Engineer: The target is a DUF6285 domain-containing protein from a Gammaproteobacteria bacterium: MPLNPPDRLRLLDAILGVLEGERDAATATYETRIALSLLRLVRREVEHGETLLAGERTRLAAMLGEDGDAAALNAQLCERIRSQAIAVDDPALLQHLRKTVLAKLAIDNPRYSAYLRATEPPGASR

The starting nanobody, numbered sequentially, is: QVQLQESGGGLVQAGGSLRLSCAASGITSIMNTVAWYRQTPGKQRERIAIITSVGLTRYVDSVKGRFTISRDDAKNTMYLQMNSLIPEDTAVYYCNLNLVVDDRSTNFWGRGTQVTVSS

Here is the predicted structure of the unmutated complex.
Amino acid sequence: MPLNPPDRLRLLDAILGVLEGERDAATATYETRIALSLLRLVRREVEHGETLLAGERTRLAAMLGEDGDAAALNAQLCERIRSQAIAVDDPALLQHLRKTVLAKLAIDNPRYSAYLRATEPPGASR
Amino acid sequence: QVQLQESGGGLVQAGGSLRLSCAASGITSIMNTVAWYRQTPGKQRERIAIITSVGLTRYVDSVKGRFTISRDDAKNTMYLQMNSLIPEDTAVYYCNLNLVVDDRSTNFWGRGTQVTVSS
């Protein structure tokens, strides 16, 4: 039975608190450090994933001139690129793809995502 | 504030042509989606042509091959070239502009311009 995001975050924070206590007890294992890293990744996905997906969907719908969920719109985007109806170097396409990649990297690898954002030209994220 | 101003409507004989224009002012971003709609009395407003920021175009079957939508992003202006007009094309034509800013979509509408095709 799926939990709502606030309930899932509370459960994840409780589990993280237990594992962080074990790490601080000076008997932490390699497996404990990996478990913490993976749980923090899951926590970021639960906290931010829906908002980022909604933004991706909104940009896709406008760019394609169609309605649909993000999965359907991404399939349509791929087909239009494959058929050359959209140029692979189109500035609007590239701006959308960059925003999508940075959002996913912020969840998957926040240190690298912070580096990419720090080196980004001011106009690129507009 | 975003404002859309339409021009080019009027009376034309069947078989003739018209070119509608819609100038957008007050925008600071790229026009995302540009569309033309039309409405006849007693019917719902119908989208007849769309062109997106990546150049994709779509037309309803009743105008396909006769109407051409285009945009000039340098002038923030959108166009509808209407050829081979028939009396059934008589309607009020509206331009529509979609902007996406900070992942939020907003639609803007013109006042409409009357096109009348006489037989």

Analyst: All the structures and outcomes here are computed predictions, not experimental measurements.

Engineer: The first trial changes the binder's Asp103 to Asn, in CDR3. What happens?

Analyst: Computed binding goes down sharply. Asp103 rests against the target's Gly55 and Arg59, forming a salt bridge with the arginine. The variant has no reliable pose, but Asn is similar in size and neutral, so the lost charge probably matters.

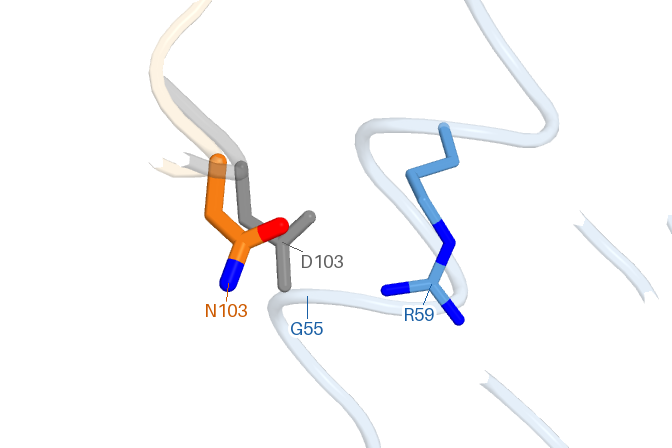
Asp103 to Asn, overlaid on the earlier pose near Gly55 and Arg59, with the old side chain gray, the new one orange and target residues blue. Only one of the repeated predictions is pictured each time, with dashes for its possible hydrogen bonds; only those that persist from model to model count as bonds in the text.

Engineer: What about Arg58 to Leu, in CDR2?

Analyst: It is predicted to bind more weakly. Arg58 hydrogen-bonds to the target's Leu64 backbone and pairs with Glu66, despite the positive Arg80 nearby. No dependable pose emerges, but a leucine side chain can supply neither polar interaction.

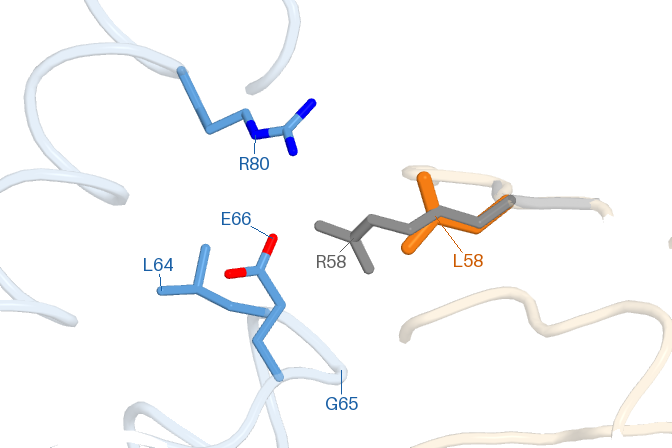
Arg58 to Leu, overlaid on the earlier pose near target Leu64, Glu66 and Arg80.

Engineer: And Leu56 to Val, Arg58 to Tyr and Ser105 to Phe together?

Analyst: The combination is computed to be very unfavorable, and its placement is uncertain. Valine shortens a CDR2 side chain nestled against the target's Leu64, Arg80 and Ile86. Tyrosine removes the charge facing Glu66, and phenylalanine adds bulk where CDR3 grazes target Thr58. Any of these could contribute.

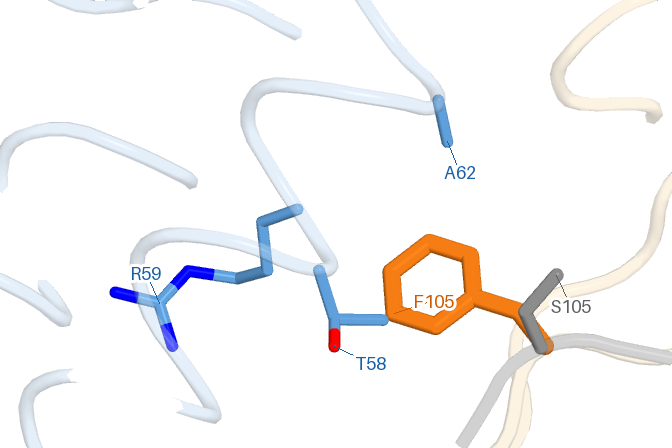
Ser105 to Phe, overlaid on the earlier pose near target Thr58, Arg59 and Ala62.

Engineer: How does Asn98 to Ile do, in CDR3?

Analyst: Computed binding goes up, and this becomes the baseline. Asn98 only brushes the target's Ala62, and isoleucine makes no lasting target contact, so the contacts don't explain the gain.

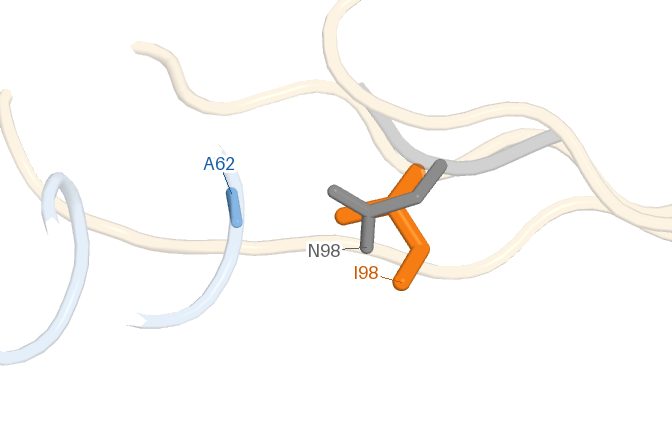
Asn98 to Ile, with target Ala62.

Engineer: What does Ser105 to Ala do on its own?

Analyst: Predicted binding is about the same, so the baseline stays. Both residues just skim the target's Thr58, suggesting that the serine hydroxyl adds little.

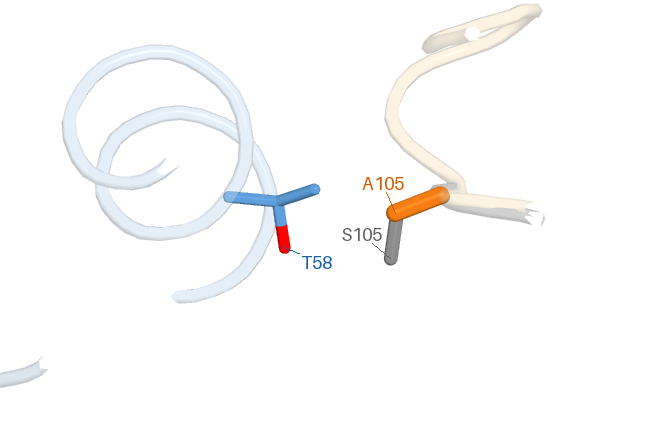
Ser105 to Ala, with target Thr58.

Engineer: And Ser53 to Arg, in CDR2?

Analyst: That variant is predicted to bind much more weakly. Serine lightly touches the target's Met63, Asp90 and Ala92, while arginine lies against Ala92 and hydrogen-bonds to Gln95. Despite the new bond, a long, charged side chain may fit this spot poorly.

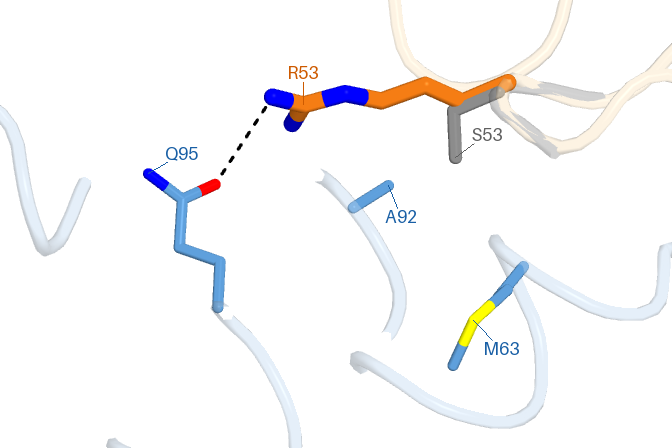
Ser53 to Arg, with target Met63, Ala92 and Gln95.

Engineer: What comes of Asp103 to Thr?

Analyst: Computed binding goes down. In the current baseline, Asp103 forms salt bridges with the target's Arg59 and Lys99. Threonine loses both, instead meeting target Thr51, Ala54 and Gly55 and making a backbone hydrogen bond to Thr58. As with Asn, a neutral residue seems unable to replace the charge.

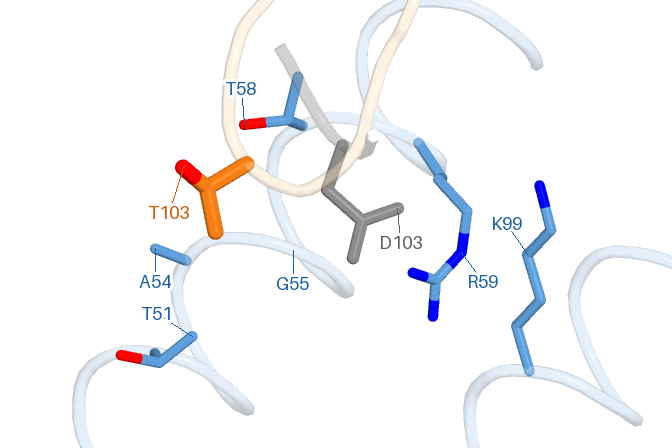
Asp103 to Thr, with target Thr51, Ala54, Gly55, Thr58, Arg59 and Lys99.

Engineer: Suppose we combine Thr33 to Phe, Leu56 to Tyr and Ser105 to Gln?

Analyst: Predicted binding goes down steeply, with no trustworthy pose. Phenylalanine cannot reproduce the hydrogen bond from Thr33, in CDR1, to the target's Ala62 backbone. Tyrosine may crowd the patch of Leu64, Arg80, Ala85 and Ile86 where leucine sits, and glutamine lengthens a peripheral side chain. Their effects can't be separated.

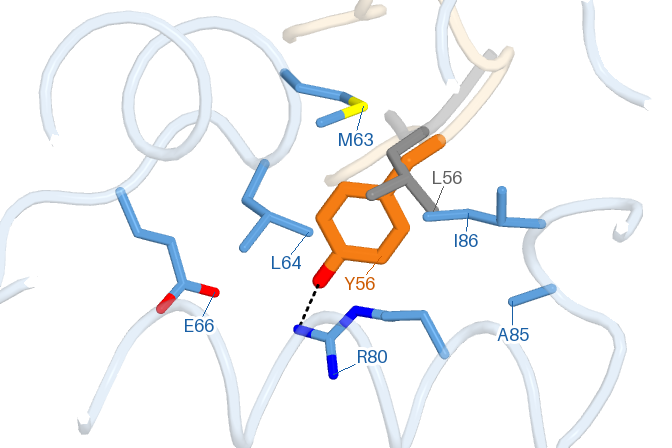
Leu56 to Tyr, with target Leu64, Arg80, Ala85 and Ile86.

Engineer: How about Ser53 to Ala?

Analyst: It is predicted to bind more tightly and becomes the baseline. Where serine made only glancing contacts, alanine packs against the target's Met63, and its backbone hydrogen-bonds to that of Ala62. In CDR1, Ile30 gains contact with target Pro91 and Ala92, and Met31 with Arg59, although the binder's Arg58 stops packing against Glu66. Given the arginine result, a small nonpolar residue here plausibly lets the loops settle closer.

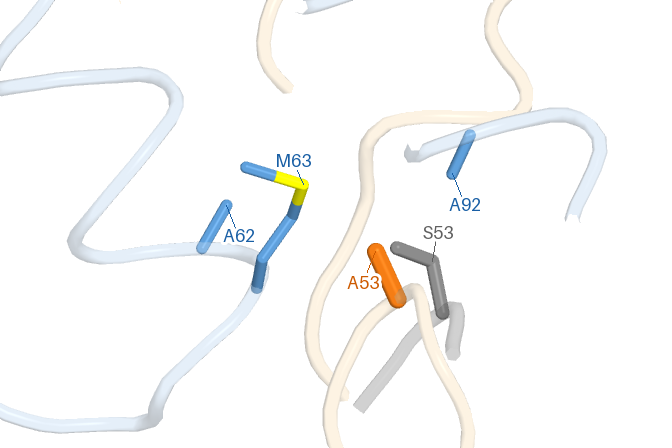
Ser53 to Ala, with target Ala62, Met63 and Ala92.

Engineer: Next door, what about Thr52 to Ile?

Analyst: The change is computed to be strongly unfavorable. Thr52 fits against the target's Met63 and Leu64 and hydrogen-bonds to the Met63 backbone. The variant's pose is unresolved, but isoleucine is larger and lacks the hydroxyl, and either difference could disturb that fit.

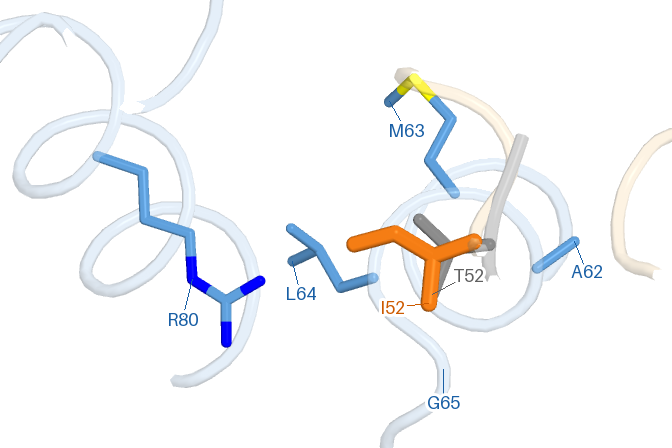
Thr52 to Ile, with target Ala62, Met63 and Leu64.

Engineer: And Thr33 to Ser, Leu56 to Ala and Ser105 to Asp together?

Analyst: This design is predicted to bind far more weakly and has no well-defined pose. Serine keeps a hydroxyl that might reach the target's Ala62, alanine removes most of the side chain covering Leu64 and Ile86, and aspartate adds charge near target Thr58. Every combination replacing Leu56 so far has fared badly, though none isolates it.

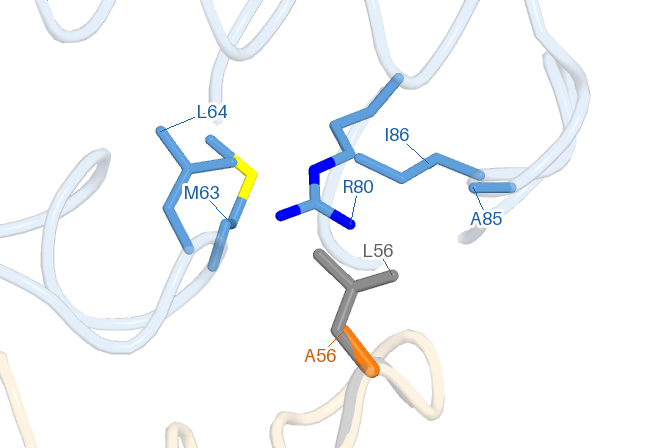
Leu56 to Ala, overlaid on the earlier pose near target Leu64, Arg80, Ala85 and Ile86.

Engineer: What happens with Met31 to Trp?

Analyst: Computed binding is essentially unchanged, and the baseline stands. Methionine already touches the target's Arg59, Ala62, Met63, Ala92 and His96. Tryptophan gives up Ala62, reaches Gln95, Lys99, Ser125 and Arg126, and hydrogen-bonds to the Ala92 backbone. Meanwhile the binder's Arg58 trades its Glu66 salt bridge for contact with Gly65, and Ile30 exchanges Pro91 for Ser125. Gains and losses may cancel.

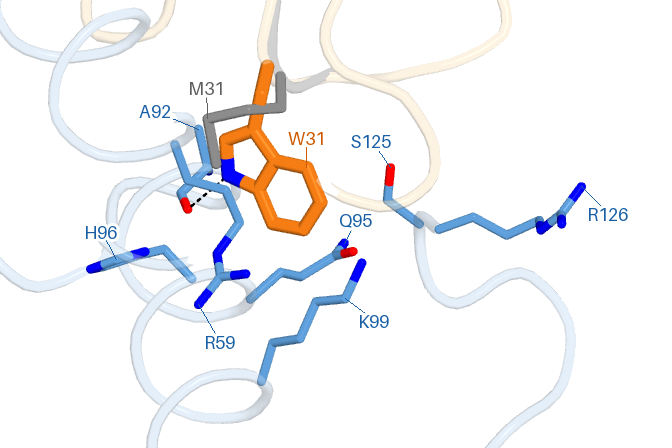
Met31 to Trp, with target Arg59, Ala92, Gln95, His96, Lys99, Ser125 and Arg126.

Engineer: What about Thr57 to Ile, Arg58 to Lys and Ser105 to Ala?

Analyst: Together they are computed to be favorable, and all three enter the baseline. Lysine keeps the salt bridge to the target's Glu66 and adds a hydrogen bond to the Leu64 backbone, which arginine had in the starting design. Position 57, in CDR2, has no persistent target contact either way, and Ala105 still grazes target Thr58.

Elsewhere, framework Arg47 gains a hydrogen bond to the target's Gly65 backbone as Ile50 loses contact there. Thr33 swaps its hydrogen bond to Ala62 for packing, and Ala53 now packs there too. Ser105 to Ala was neutral earlier, which points toward the CDR2 pair, but neither is tested alone.

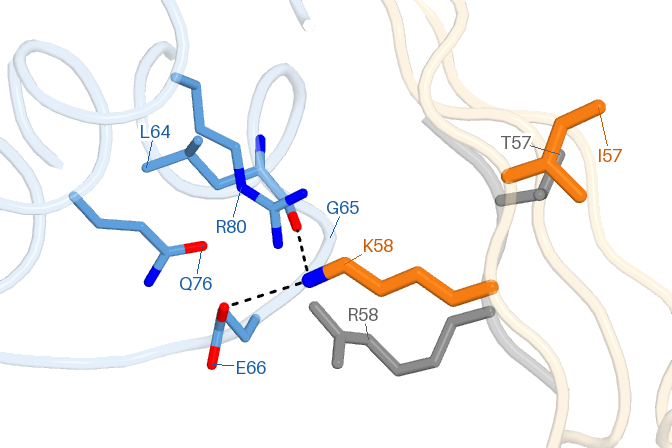
Arg58 to Lys and Thr57 to Ile, with target Leu64, Gly65, Glu66 and Arg80.

Engineer: And Thr28 to Ile, Thr33 to Gln and Gly55 to Asn?

Analyst: Predicted binding holds about level, so these are not kept. Position 28, in CDR1, makes no stable target contact before or after. Gln33 replaces threonine's packing against the target's Ala62 with light touches on Ala61, Ala62 and Gly65. Asn55, in CDR2, just reaches target Asp90, where glycine had no regular contact.

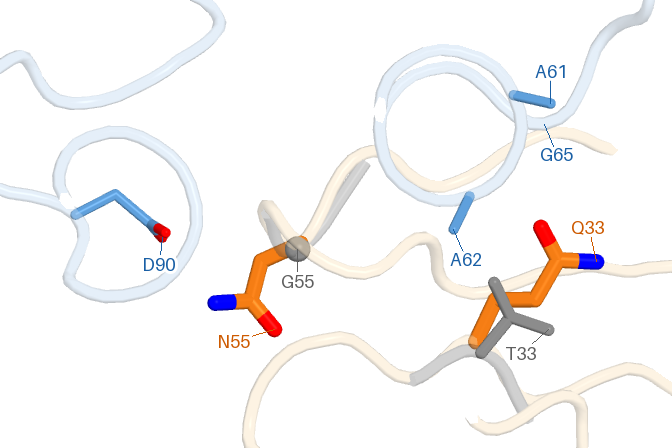
Thr33 to Gln and Gly55 to Asn, with target Ala61, Ala62, Gly65 and Asp90.

Engineer: How does Arg104 to Ile fare, in CDR3?

Analyst: It is computed to be roughly neutral, leaving the baseline in place. Either residue makes only marginal contact with the target's Thr58, so this charge appears dispensable.

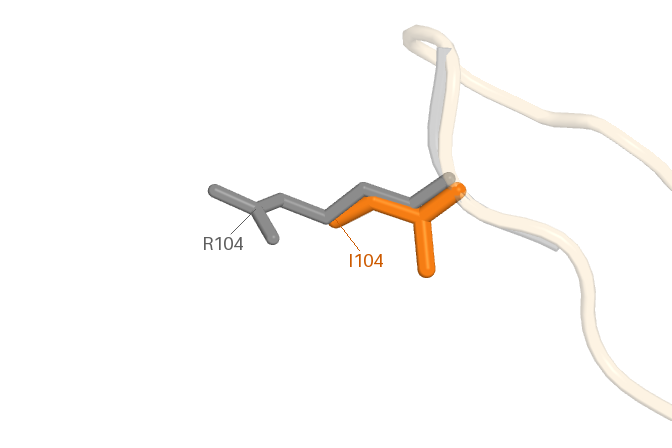
Arg104 to Ile, with no target residue close enough to be drawn.

Engineer: Which design is best overall?

Analyst: The one carrying Ser53 to Ala, Thr57 to Ile, Arg58 to Lys, Asn98 to Ile and Ser105 to Ala. It is predicted to bind much more tightly than the start, with moderate confidence in the modelled interface.

Its sequence is: QVQLQESGGGLVQAGGSLRLSCAASGITSIMNTVAWYRQTPGKQRERIAIITAVGLIKYVDSVKGRFTISRDDAKNTMYLQMNSLIPEDTAVYYCNLILVVDDRATNFWGRGTQVTVSS

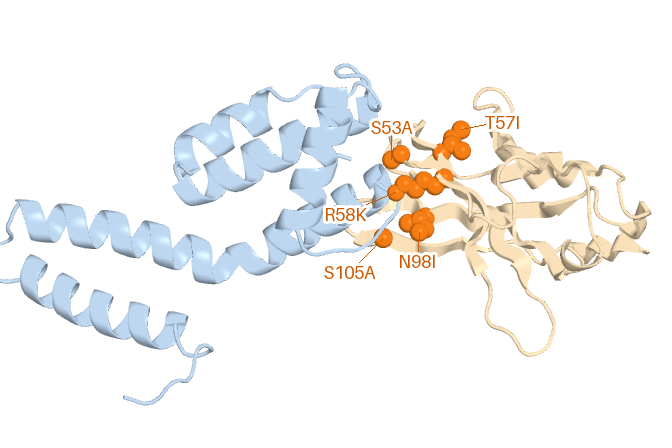
The final complex, with the target pale blue, the binder pale orange and side chains that differ from the start as orange spheres.

Engineer: So what does this target want from a binder?

Analyst: The predictions favor a close-fitting CDR2 around the target's Ala62, Met63 and Leu64. That means threonine at 52 for a hydrogen bond to the backbone, a small nonpolar residue at 53, and Val54 and probably Leu56 covering the surface around target Ile86. In CDR1, hydrophobic Ile30 and Met31 extend the contact to target Ala92.

They also favor two charges: aspartate at binder position 103, facing Arg59 and Lys99, and a positive residue at 58, facing Glu66. Isoleucine at 98 is favored for unclear reasons, while 104 and 105 tolerate Ile and Ala respectively. The predictions argue against neutralizing either key charge, putting Ile at 52 or Arg at 53, and assuming that a larger side chain with more contacts will help.